Edits to an antibody Fv against a Bacteroidia DUF721 protein

The surface covered by the binder was almost entirely helical, with a patch of methionine, valine and leucine side chains bordered by charged and polar ones. It belonged to a DUF721 domain-containing protein from Bacteroidia, and the sequence used may be a single domain of that protein. All structures and binding outcomes here came from computation, and none was measured.

Target sequence: MRRSNTQNLGQLLKDFVRDQRIDGKMKELEVVGHCQEMLGQTMGRYLRHISVKDGVLYLDLESSVVRSELMMLREELRARLNEKMGEEVIRKVVLR

Starting Fv: VH: EVQLQQSGPELVKPGASVKISCKTSGYTFTSGNMYWVKQSLGKSLEWIGGNIIVDDETTYKQFFKGKATLTVDKSSSTAYMELRSLTSEDSAVYYCARAHLLNGGAMDFWGQGTSVTVSS VL: DIVMTQSQKFMSTSVGDRVSVTCKSSQNVGRYLAWYQQKPGQSPKALIYSADTRFSGVPDHFTGSGSGTDFTLTISNVQSADLAEYFCQQYNSLPYTFGGGTKLEIK

Modelled complex:
């Protein structure tokens, strides 16, 4: 062994941490895409912005009537998104 | 359980009008949109239009503007389609179908259908 | 209007077989594609939405796939109860449109 295995292990750990962060971002983008597909054209036109942070899905809506109705569907939306992902990615849905 | 119960068959003369009802139960009426679909004998399904119930909007396929009038009564959770100036080309089975707000535009529950026969 | 084409009008198969029903759209519809089953004398029943997502209660031997313009409904291990007509539907753009249907016959 010419070079220290500590140096190689340090680089492998850094690569692993970066790969885990990239995978997390990819899952967030995937769940956003699924949400947009579920809402379709009819509800999607009221959707100003959609984002995910720390397992929380944020929906910014331009209609108080649509927001009130989707408020009643938050748990169903969360459950469908997690089922589509095959894991518990979304723990909470927030409508703004 | 979600149910869509349509009014019974209609046998009518050319030029008449009919009004088909679609009474819903087992869900919150505003949590889905209501669409109407025509199926002529030996033919495919044709989308007529529907009510975007949550925001009181109505949409029609262009061909059906002036032929069909789509309304809802939220207090009775019932959708209606009136067909006017009937001809033999209007003879078909007509379905109401719900599209849950989380299904985008795909129809998850269908009524049993209403047969309309326009006799010459 | 977006034209939905199901090129196979009739398909004949045997119990236990695997069949694929195809659907093509005249324009890109993304993943806004549904499949319906209509048994003789009955109203349509929902099978698939978002191209590949089964509605609740739909058996897992129904599988949807595709995106854009080319879509497939696969029925694996066909059963006698699968005797029906199958329709695709796009919901990307108004007016929504259906394919012409594919009748599946069981020998």
């Amino acid at each position: 062994m010419r070079r220290s295995n500590t140096q190689n292990l340090g680089q492998l750990l850094k690569d692993f941490v970066r790969d885990q962060r990239i995978d997390g971002k990819m899952k967030e983008l995937e769940v956003v895409g699924h949400c947009q597909e579920m809402l379709g054209q009819t509800m999607g036109r009221y959707l100003r912005h959609i984002s995910v942070k720390d397992g929380v899905l944020y929906l910014d809506l331009e209609s108080s009537v649509v927001r009130s109705e989707l408020m009643m569907l938050r748990e169903e939306l969360r459950a469908r998104l997690n089922e589509k992902m095959g894991e518990e990615v979304i723990r909470k849905v927030v409508l703004r | 359980e979600v149910q869509l119960q349509q009014s019974g068959p209609e046998l009518v003369k050319p030029g008449a009008s009919v009004k088909i009802s679609c009474k819903t139960s087992g869900y919150t009426f505003t949590s889905g949109n209501m669409y109407w679909v025509k199926q002529s004998l030996g033919k495919s399904l044709e989308w007529i239009g529907g009510n975007i119930i949550v925001d009181d909007e109505t949409t029609y396929k262009q061909f059906f503007k002036g032929k069909a009038t789509l309304t809802v009564d939220k207090s009775s959770s019932t959708a209606y389609m009136e067909l006017r100036s009937l001809t033999s080309e209007d003879s078909a089975v007509y379905y109401c179908a719900r599209a849950h707000l989380l299904n985008g535009g795909a129809m998850d529950f269908w009524g049993q259908g209403t047969s309309v026969t326009v006799s010459s | 209007d977006i034209v939905m084409t199901q090129s196979q009008k009739f398909m004949s198969t045997s119990v236990g077989d695997r069949v694929s029903v195809t659907c093509k759209s005249s324009q890109n519809v993304g993943r806004y594609l549904a499949w319906y089953q209509q048994k003789p004398g009955q109203s349509p029943k929902a099978l698939i939405y978002s191209a590949d997502t089964r509605f609740s209660g739909v058996p897992d031997h129904f599988t949807g796939s595709g995106s854009g313009t080319d879509f497939t409904l696969t029925i694996s291990n066909v059963q006698s109860a699968d005797l029906a007509e199958y329709f695709c539907q796009q919901y990307n753009s108004l007016p929504y449109t259906f394919g012409g249907g594919t009748k599946l016959e069981i020998k």

Binder residues carry H: for the heavy chain or L: for the light chain, and target residues have no prefix. Numbering runs sequentially along each chain and follows no antibody scheme.

In the starting model, CDR-H2 lay against Thr42, Met43, Arg45, Tyr46, Val65, Val66 and Glu69, while CDR-H1 also reached Glu69. CDR-H3 covered Met43, Leu73, Glu76 and Leu77, and its backbone formed hydrogen bonds with Met38 and Arg80. The light chain met Glu37 and Lys84. Each mutant was built on the best design so far, which at first was this starting Fv.

Mutant 1. The edit was phenylalanine in place of H:Ile52, a CDR-H2 residue that rested against Thr42. It yielded a binder predicted to grip the target less firmly than the starting design, and it was dropped. The ring lost the Thr42 contact and only grazed Arg45. The compact, branched isoleucine probably fitted beside the threonine in a way that a longer, flat side chain could not.

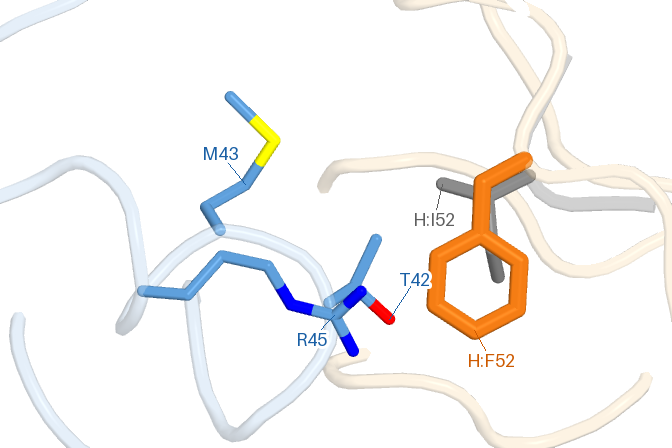
Phenylalanine in place of H:Ile52 near Thr42, Met43 and Arg45, with the old side chain in gray, the new one in orange and target residues in blue. In every panel, a dashed line is a polar contact in that particular model; the text follows the consensus of the predictions, so the two can differ.

Mutant 2. Serine went in place of L:Asp52, which formed a salt bridge from CDR-L2 to Lys84. This mutant's affinity was estimated to be lower than that of the starting design, so the aspartate stayed. Serine made no lasting contact with the target. An unfavorable approach between the positive charges of L:Arg31 and Lys84 also disappeared, but that relief apparently did not make up for the lost salt bridge.

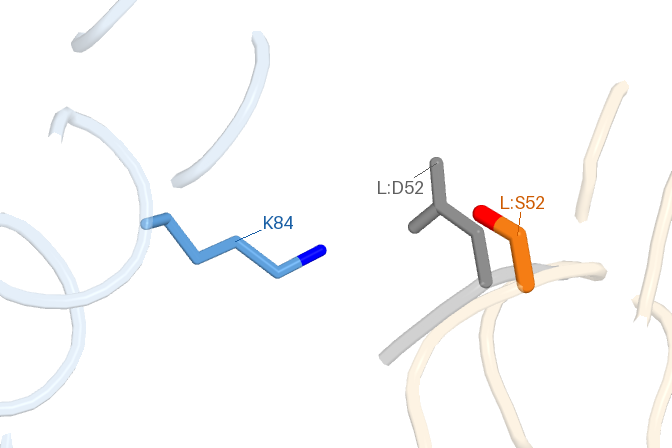
Serine in place of L:Asp52, shown with Lys84.

Mutant 3. Two edits came together: threonine in place of H:Asn33 in CDR-H1, and leucine in place of H:Glu57 in CDR-H2. The asparagine had brushed Thr42, and the glutamate had formed a salt bridge with Arg45. Once both were made, the modelled interaction was undermined, and neither was kept. The Fv adopted a different pose, with H:Thr33 just reaching Met26 and H:Leu57 just reaching Ile22. Losing the charge pair may have helped unseat it, although the two effects could not be separated.

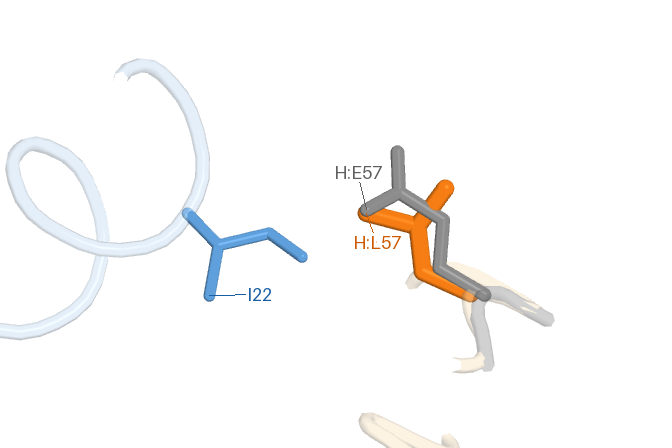
Leucine in place of H:Glu57 near Ile22, with the old binder laid onto the new pose.

Mutant 4. This mutant had serine in place of H:His100 and glutamate in place of L:Leu94. The histidine, in CDR-H3, had leaned on Leu73, while the leucine, in CDR-L3, had no persistent target contact. Following these edits, the target was expected to be bound worse than by the starting design, and the pair was set aside. H:Ser100 hardly reached Leu73 and L:Glu94 stayed clear of the target, though H:Thr30 settled against Glu69. A serine is probably too small to cover Leu73 as the ring did, but this mutant alone could not assign the blame.

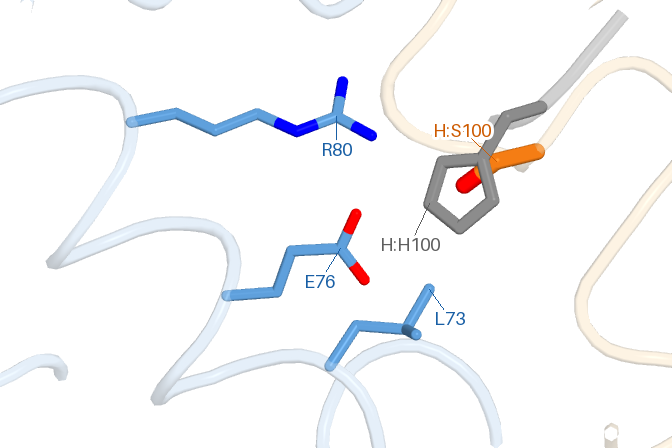
Serine in place of H:His100, shown with Leu73, Glu76 and Arg80.

Mutant 5. The edits were isoleucine in place of H:Ser31 in CDR-H1 and phenylalanine in place of the framework residue L:Tyr49. The old side chains had lightly touched Glu69 and Arg80, respectively. According to the prediction, the mutant bound far worse than the starting design, and it was discarded. It could not be placed reliably on the target, so there were no new contacts to read. Each edit removed a hydroxyl near a charged target residue, which may have mattered, but such faint original contacts did not explain so large a loss.

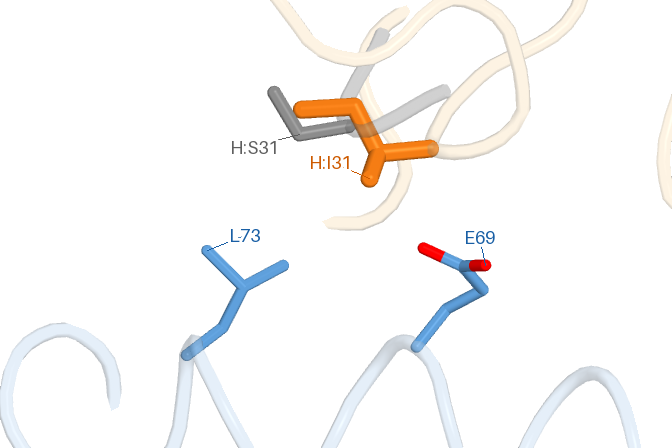
Isoleucine in place of H:Ser31, shown with Glu69 and Leu73.

Mutant 6. Glutamate in place of L:Leu94, the CDR-L3 residue without a persistent contact, was now tried alone. It yielded a binder predicted to grip the target more firmly than the starting design, and this became the best design so far. The glutamate still made no stable contact, while H:Ser31, on the other chain, came to rest against Leu73. The local contacts did not explain the gain, which may have been indirect. The result did suggest that the serine at H:100 had been the costly edit in mutant 4.

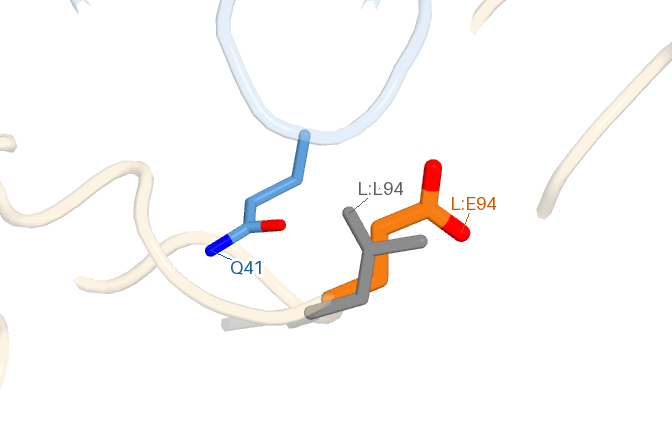
Glutamate in place of L:Leu94, shown with Gln41.

Mutant 7. Tyrosine went in place of H:Val54, which sat in CDR-H2 against Met43, Val66 and Glu69. Affinity was estimated to be lower than that of the best design so far, and the valine was retained. The tyrosine kept those neighbors and added Val65, but hydrogen bonds were lost elsewhere: from the H:Ser31 backbone to Glu69, between the backbones of H:Asn103 and Met38, and from L:Tyr96 to Thr42. The larger ring seemed to gain its local contact by shifting the rest of the Fv.

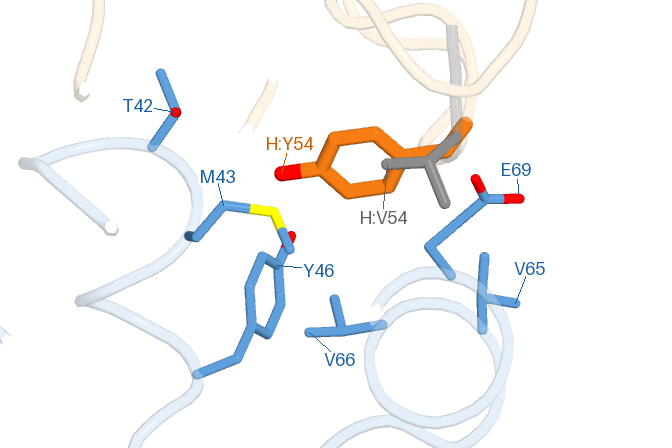
Tyrosine in place of H:Val54 among Thr42, Met43, Tyr46, Val65, Val66 and Glu69.

Mutant 8. This mutant combined threonine in place of H:Asn103 with glycine in place of L:Tyr32. The CDR-H3 asparagine had a backbone hydrogen bond to Met38 and also bonded to Arg80, while the CDR-L1 tyrosine lay across Glu37, Gly40 and Gln41. With both edits made, the computed interaction was severely undermined, and neither went forward. No dependable pose emerged. Glycine removed a whole contact surface, and a branched threonine may have disturbed the CDR-H3 backbone, so either or both could have been responsible.

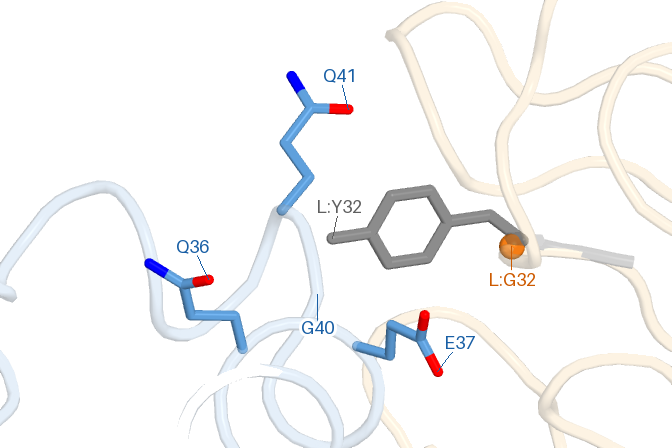
Glycine in place of L:Tyr32, shown with Gln36, Glu37, Gly40 and Gln41.

Mutant 9. Both edits fell in CDR-H3: isoleucine in place of H:His100, which covered Leu73, and aspartate in place of H:Asn103, which bonded to Met38 and Arg80. Following them, the target was expected to be bound far worse than by the best design so far, and the original loop was kept. The position of the Fv on the target was too uncertain to interpret. A changed loop shape or a poorly accommodated negative charge were both plausible causes, and neither edit was tested alone.

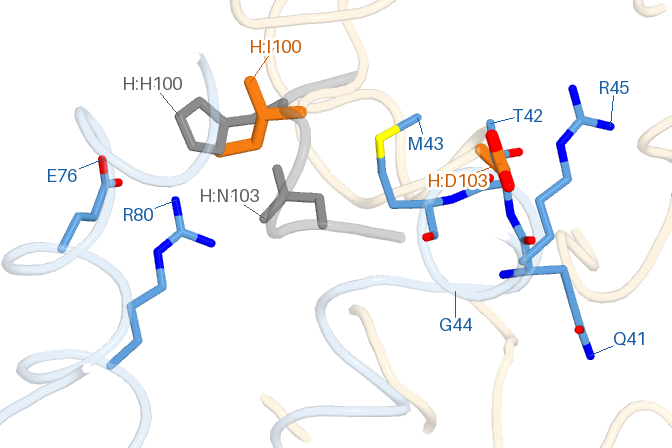
Aspartate in place of H:Asn103 and isoleucine in place of H:His100, laid onto the earlier design's pose with Gln41, Thr42, Met43, Gly44, Arg45, Glu76 and Arg80.

Mutant 10. The edits were asparagine in place of H:Thr28, which skimmed Glu69 from CDR-H1, and leucine in place of L:Tyr32, which spanned Glu37, Gly40 and Gln41. According to the prediction, this mutant bound better than the best design so far, and both edits were carried forward. H:Asn28 formed a hydrogen bond to Glu69, while L:Leu32 touched only Glu37. H:Leu102 stopped resting against Arg80, and the hydrogen bonds from H:Asn103 to Met38 and from L:Asn92 to Gln41 were lost. An amide is a good donor for a carboxylate, so the new bond may have outweighed these losses, but the credit belonged to the pair.

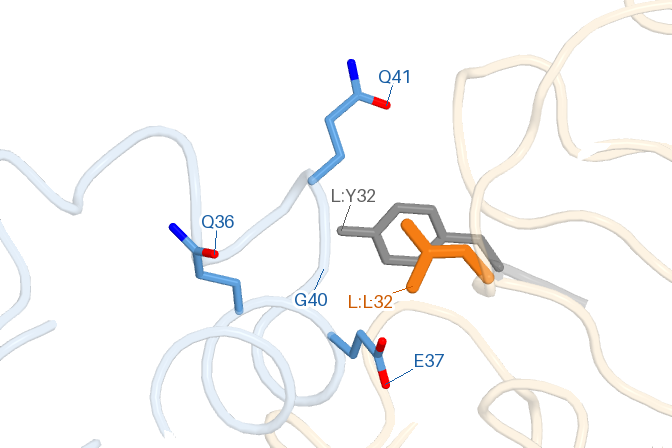
Leucine in place of L:Tyr32, shown with Gln36, Glu37, Gly40 and Gln41.

Mutant 11. Asparagine went in place of H:Ser31, whose backbone bonded to Glu69, and tyrosine returned in place of L:Leu32, which touched Glu37. The edits yielded a binder predicted to grip the target much less firmly than the best design so far, and both were dropped. H:Asn31 bonded to Glu69 and met Leu73, L:Tyr32 covered Glu37 and Gly40, and H:Leu102 regained Arg80. However, H:Asn28 and H:Leu101 both lost their hold on Glu69. Since earlier best designs had carried the tyrosine, crowding around Glu69 by the new asparagine was a reasonable but unproven explanation.

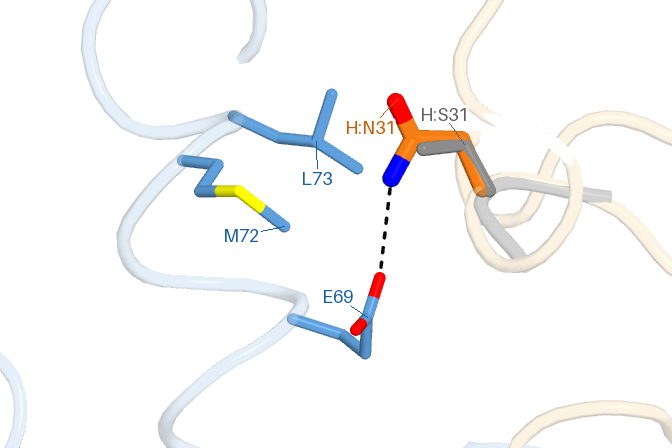
Asparagine in place of H:Ser31, shown with Glu69, Met72 and Leu73.

Mutant 12. The edit was threonine in place of H:Asp55 in CDR-H2. At this stage the aspartate lay against Tyr46 and hydrogen-bonded to it, without its initial salt bridge to Arg45. The mutant's affinity was estimated to be higher than that of the best design so far, and the edit was kept. Threonine stayed against Tyr46 without the hydrogen bond, and H:Leu102 gained contact with Met38. A neutral side chain with a methyl group probably suited the aromatic ring better than a carboxylate lacking a charged partner.

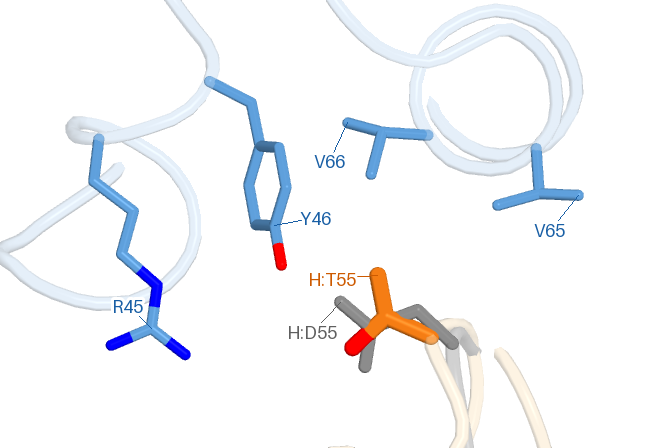
Threonine in place of H:Asp55, shown with Arg45, Tyr46, Val65 and Val66.

Mutant 13. Phenylalanine went in place of H:Leu101, which reached from CDR-H3 to Met43, Glu69 and Leu73. Once this edit was made, the modelled interaction was weakened relative to the best design so far, so leucine stayed. The ring touched the same residues, and there were gains elsewhere: H:Tyr35 bonded to Thr42, H:Thr55 bonded to Tyr46, and H:Leu102 met Arg80. Yet H:Val54 lost Met43. The bulkier ring may have displaced the valine from their shared hydrophobic patch, at a cost the added contacts did not repay.

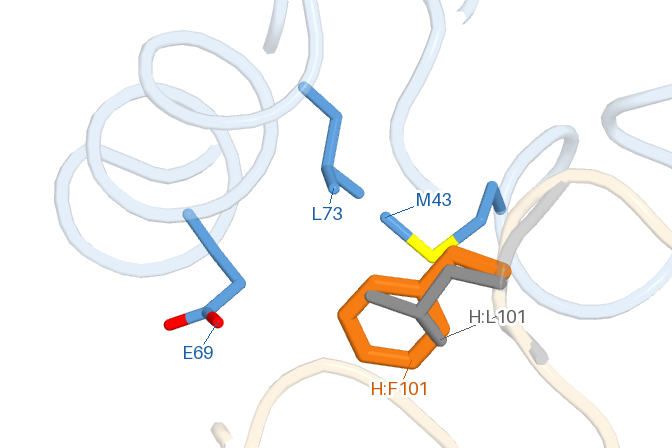
Phenylalanine in place of H:Leu101 against Met43, Glu69 and Leu73.

Mutant 14. The edit was tyrosine in place of L:Glu94, which by now grazed Gln41 and Thr42. Following it, the target was expected to be bound about as well as by the best design so far, and the glutamate was left in place. The tyrosine settled against Thr42 with no evident benefit. This peripheral position apparently did not require a negative charge, although both side chains offered a polar group that the original leucine lacked.

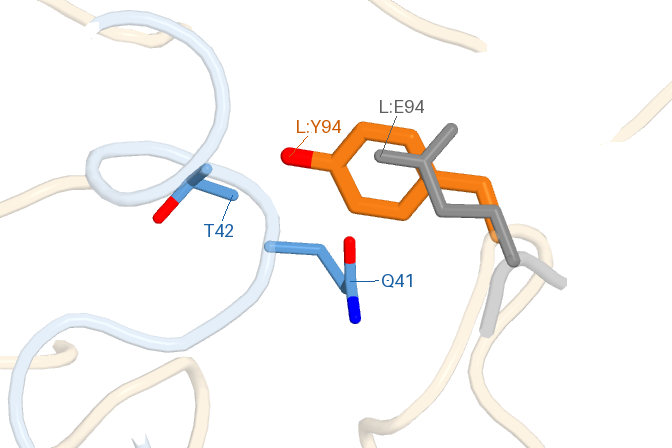
Tyrosine in place of L:Glu94, shown with Gln41 and Thr42.

Mutant 15. Threonine went in place of the framework residue L:Tyr49, which at this point hydrogen-bonded to Arg80. According to the prediction, the mutant bound much like the best design so far, and the edit was not adopted. The shorter threonine had no regular contact with the target. The lost bond seemed to be worth little, perhaps because CDR-H3 also engaged Arg80.

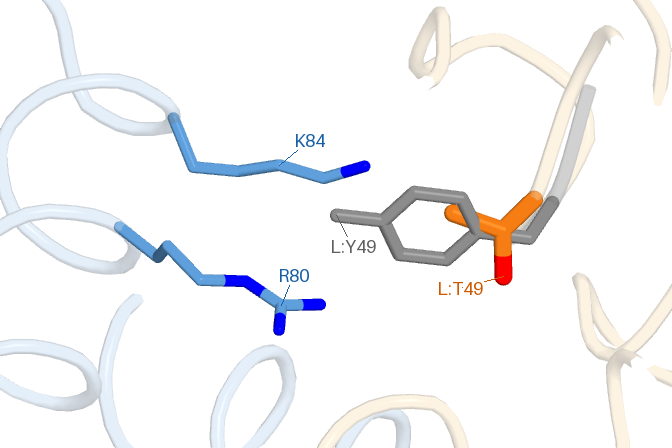
Threonine in place of L:Tyr49, shown with Arg80 and Lys84.

The best design overall was mutant 12. It carried asparagine in place of H:Thr28, threonine in place of H:Asp55, leucine in place of L:Tyr32 and glutamate in place of L:Leu94. It was predicted to bind far better than the starting Fv, and its interface was modelled with confidence.

Final Fv: VH: EVQLQQSGPELVKPGASVKISCKTSGYNFTSGNMYWVKQSLGKSLEWIGGNIIVTDETTYKQFFKGKATLTVDKSSSTAYMELRSLTSEDSAVYYCARAHLLNGGAMDFWGQGTSVTVSS VL: DIVMTQSQKFMSTSVGDRVSVTCKSSQNVGRLLAWYQQKPGQSPKALIYSADTRFSGVPDHFTGSGSGTDFTLTISNVQSADLAEYFCQQYNSEPYTFGGGTKLEIK

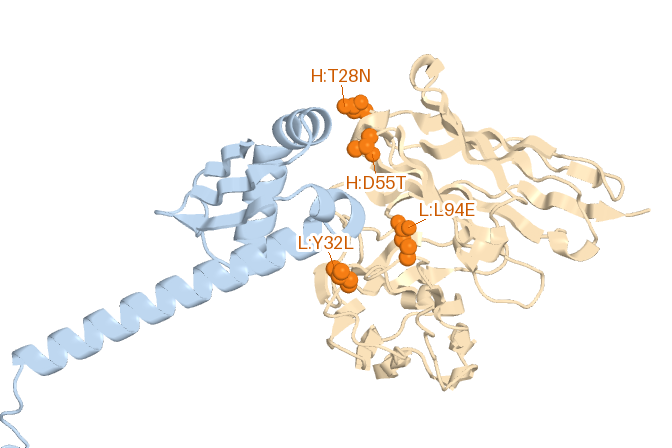
The whole final complex, with the target in pale blue, the binder in pale orange and the side chains that differ from the start as orange spheres.

Against this target, the predictions favored moderate-sized aliphatic side chains at the center of the interface: H:Ile52 on Thr42, H:Val54 on Met43, Val65 and Val66, and H:Leu101 on Met43 and Leu73. Beside them, H:His100 covered Leu73 and appeared to need more bulk than serine offered. H:Leu102 lay over Met38, Leu73, Glu76 and Leu77, and the CDR-H3 backbone bonded to Met38 and Arg80.

Around that center, the favored design surrounded Glu69 with small hydrogen-bond donors (H:Asn28, H:Thr30 and H:Ser31), set a neutral threonine at H:55 against Tyr46, and offered H:Asn103 to Arg80. It paired H:Glu57 with Arg45 and L:Arg31 with Glu37, with L:Leu32 alongside. Aspartate was preferred to serine at L:52, although L:Thr53 was the residue holding Lys84 in the final model. There was more freedom at L:94, which accepted glutamate or tyrosine, and at L:49, which accepted tyrosine or threonine.

The predictions argued against aromatic rings at H:52, H:54 and H:101, even where they added contacts. They also advised caution in enlarging H:Ser31 or replacing H:Glu57 or H:Asn103, though those positions were only changed alongside other edits.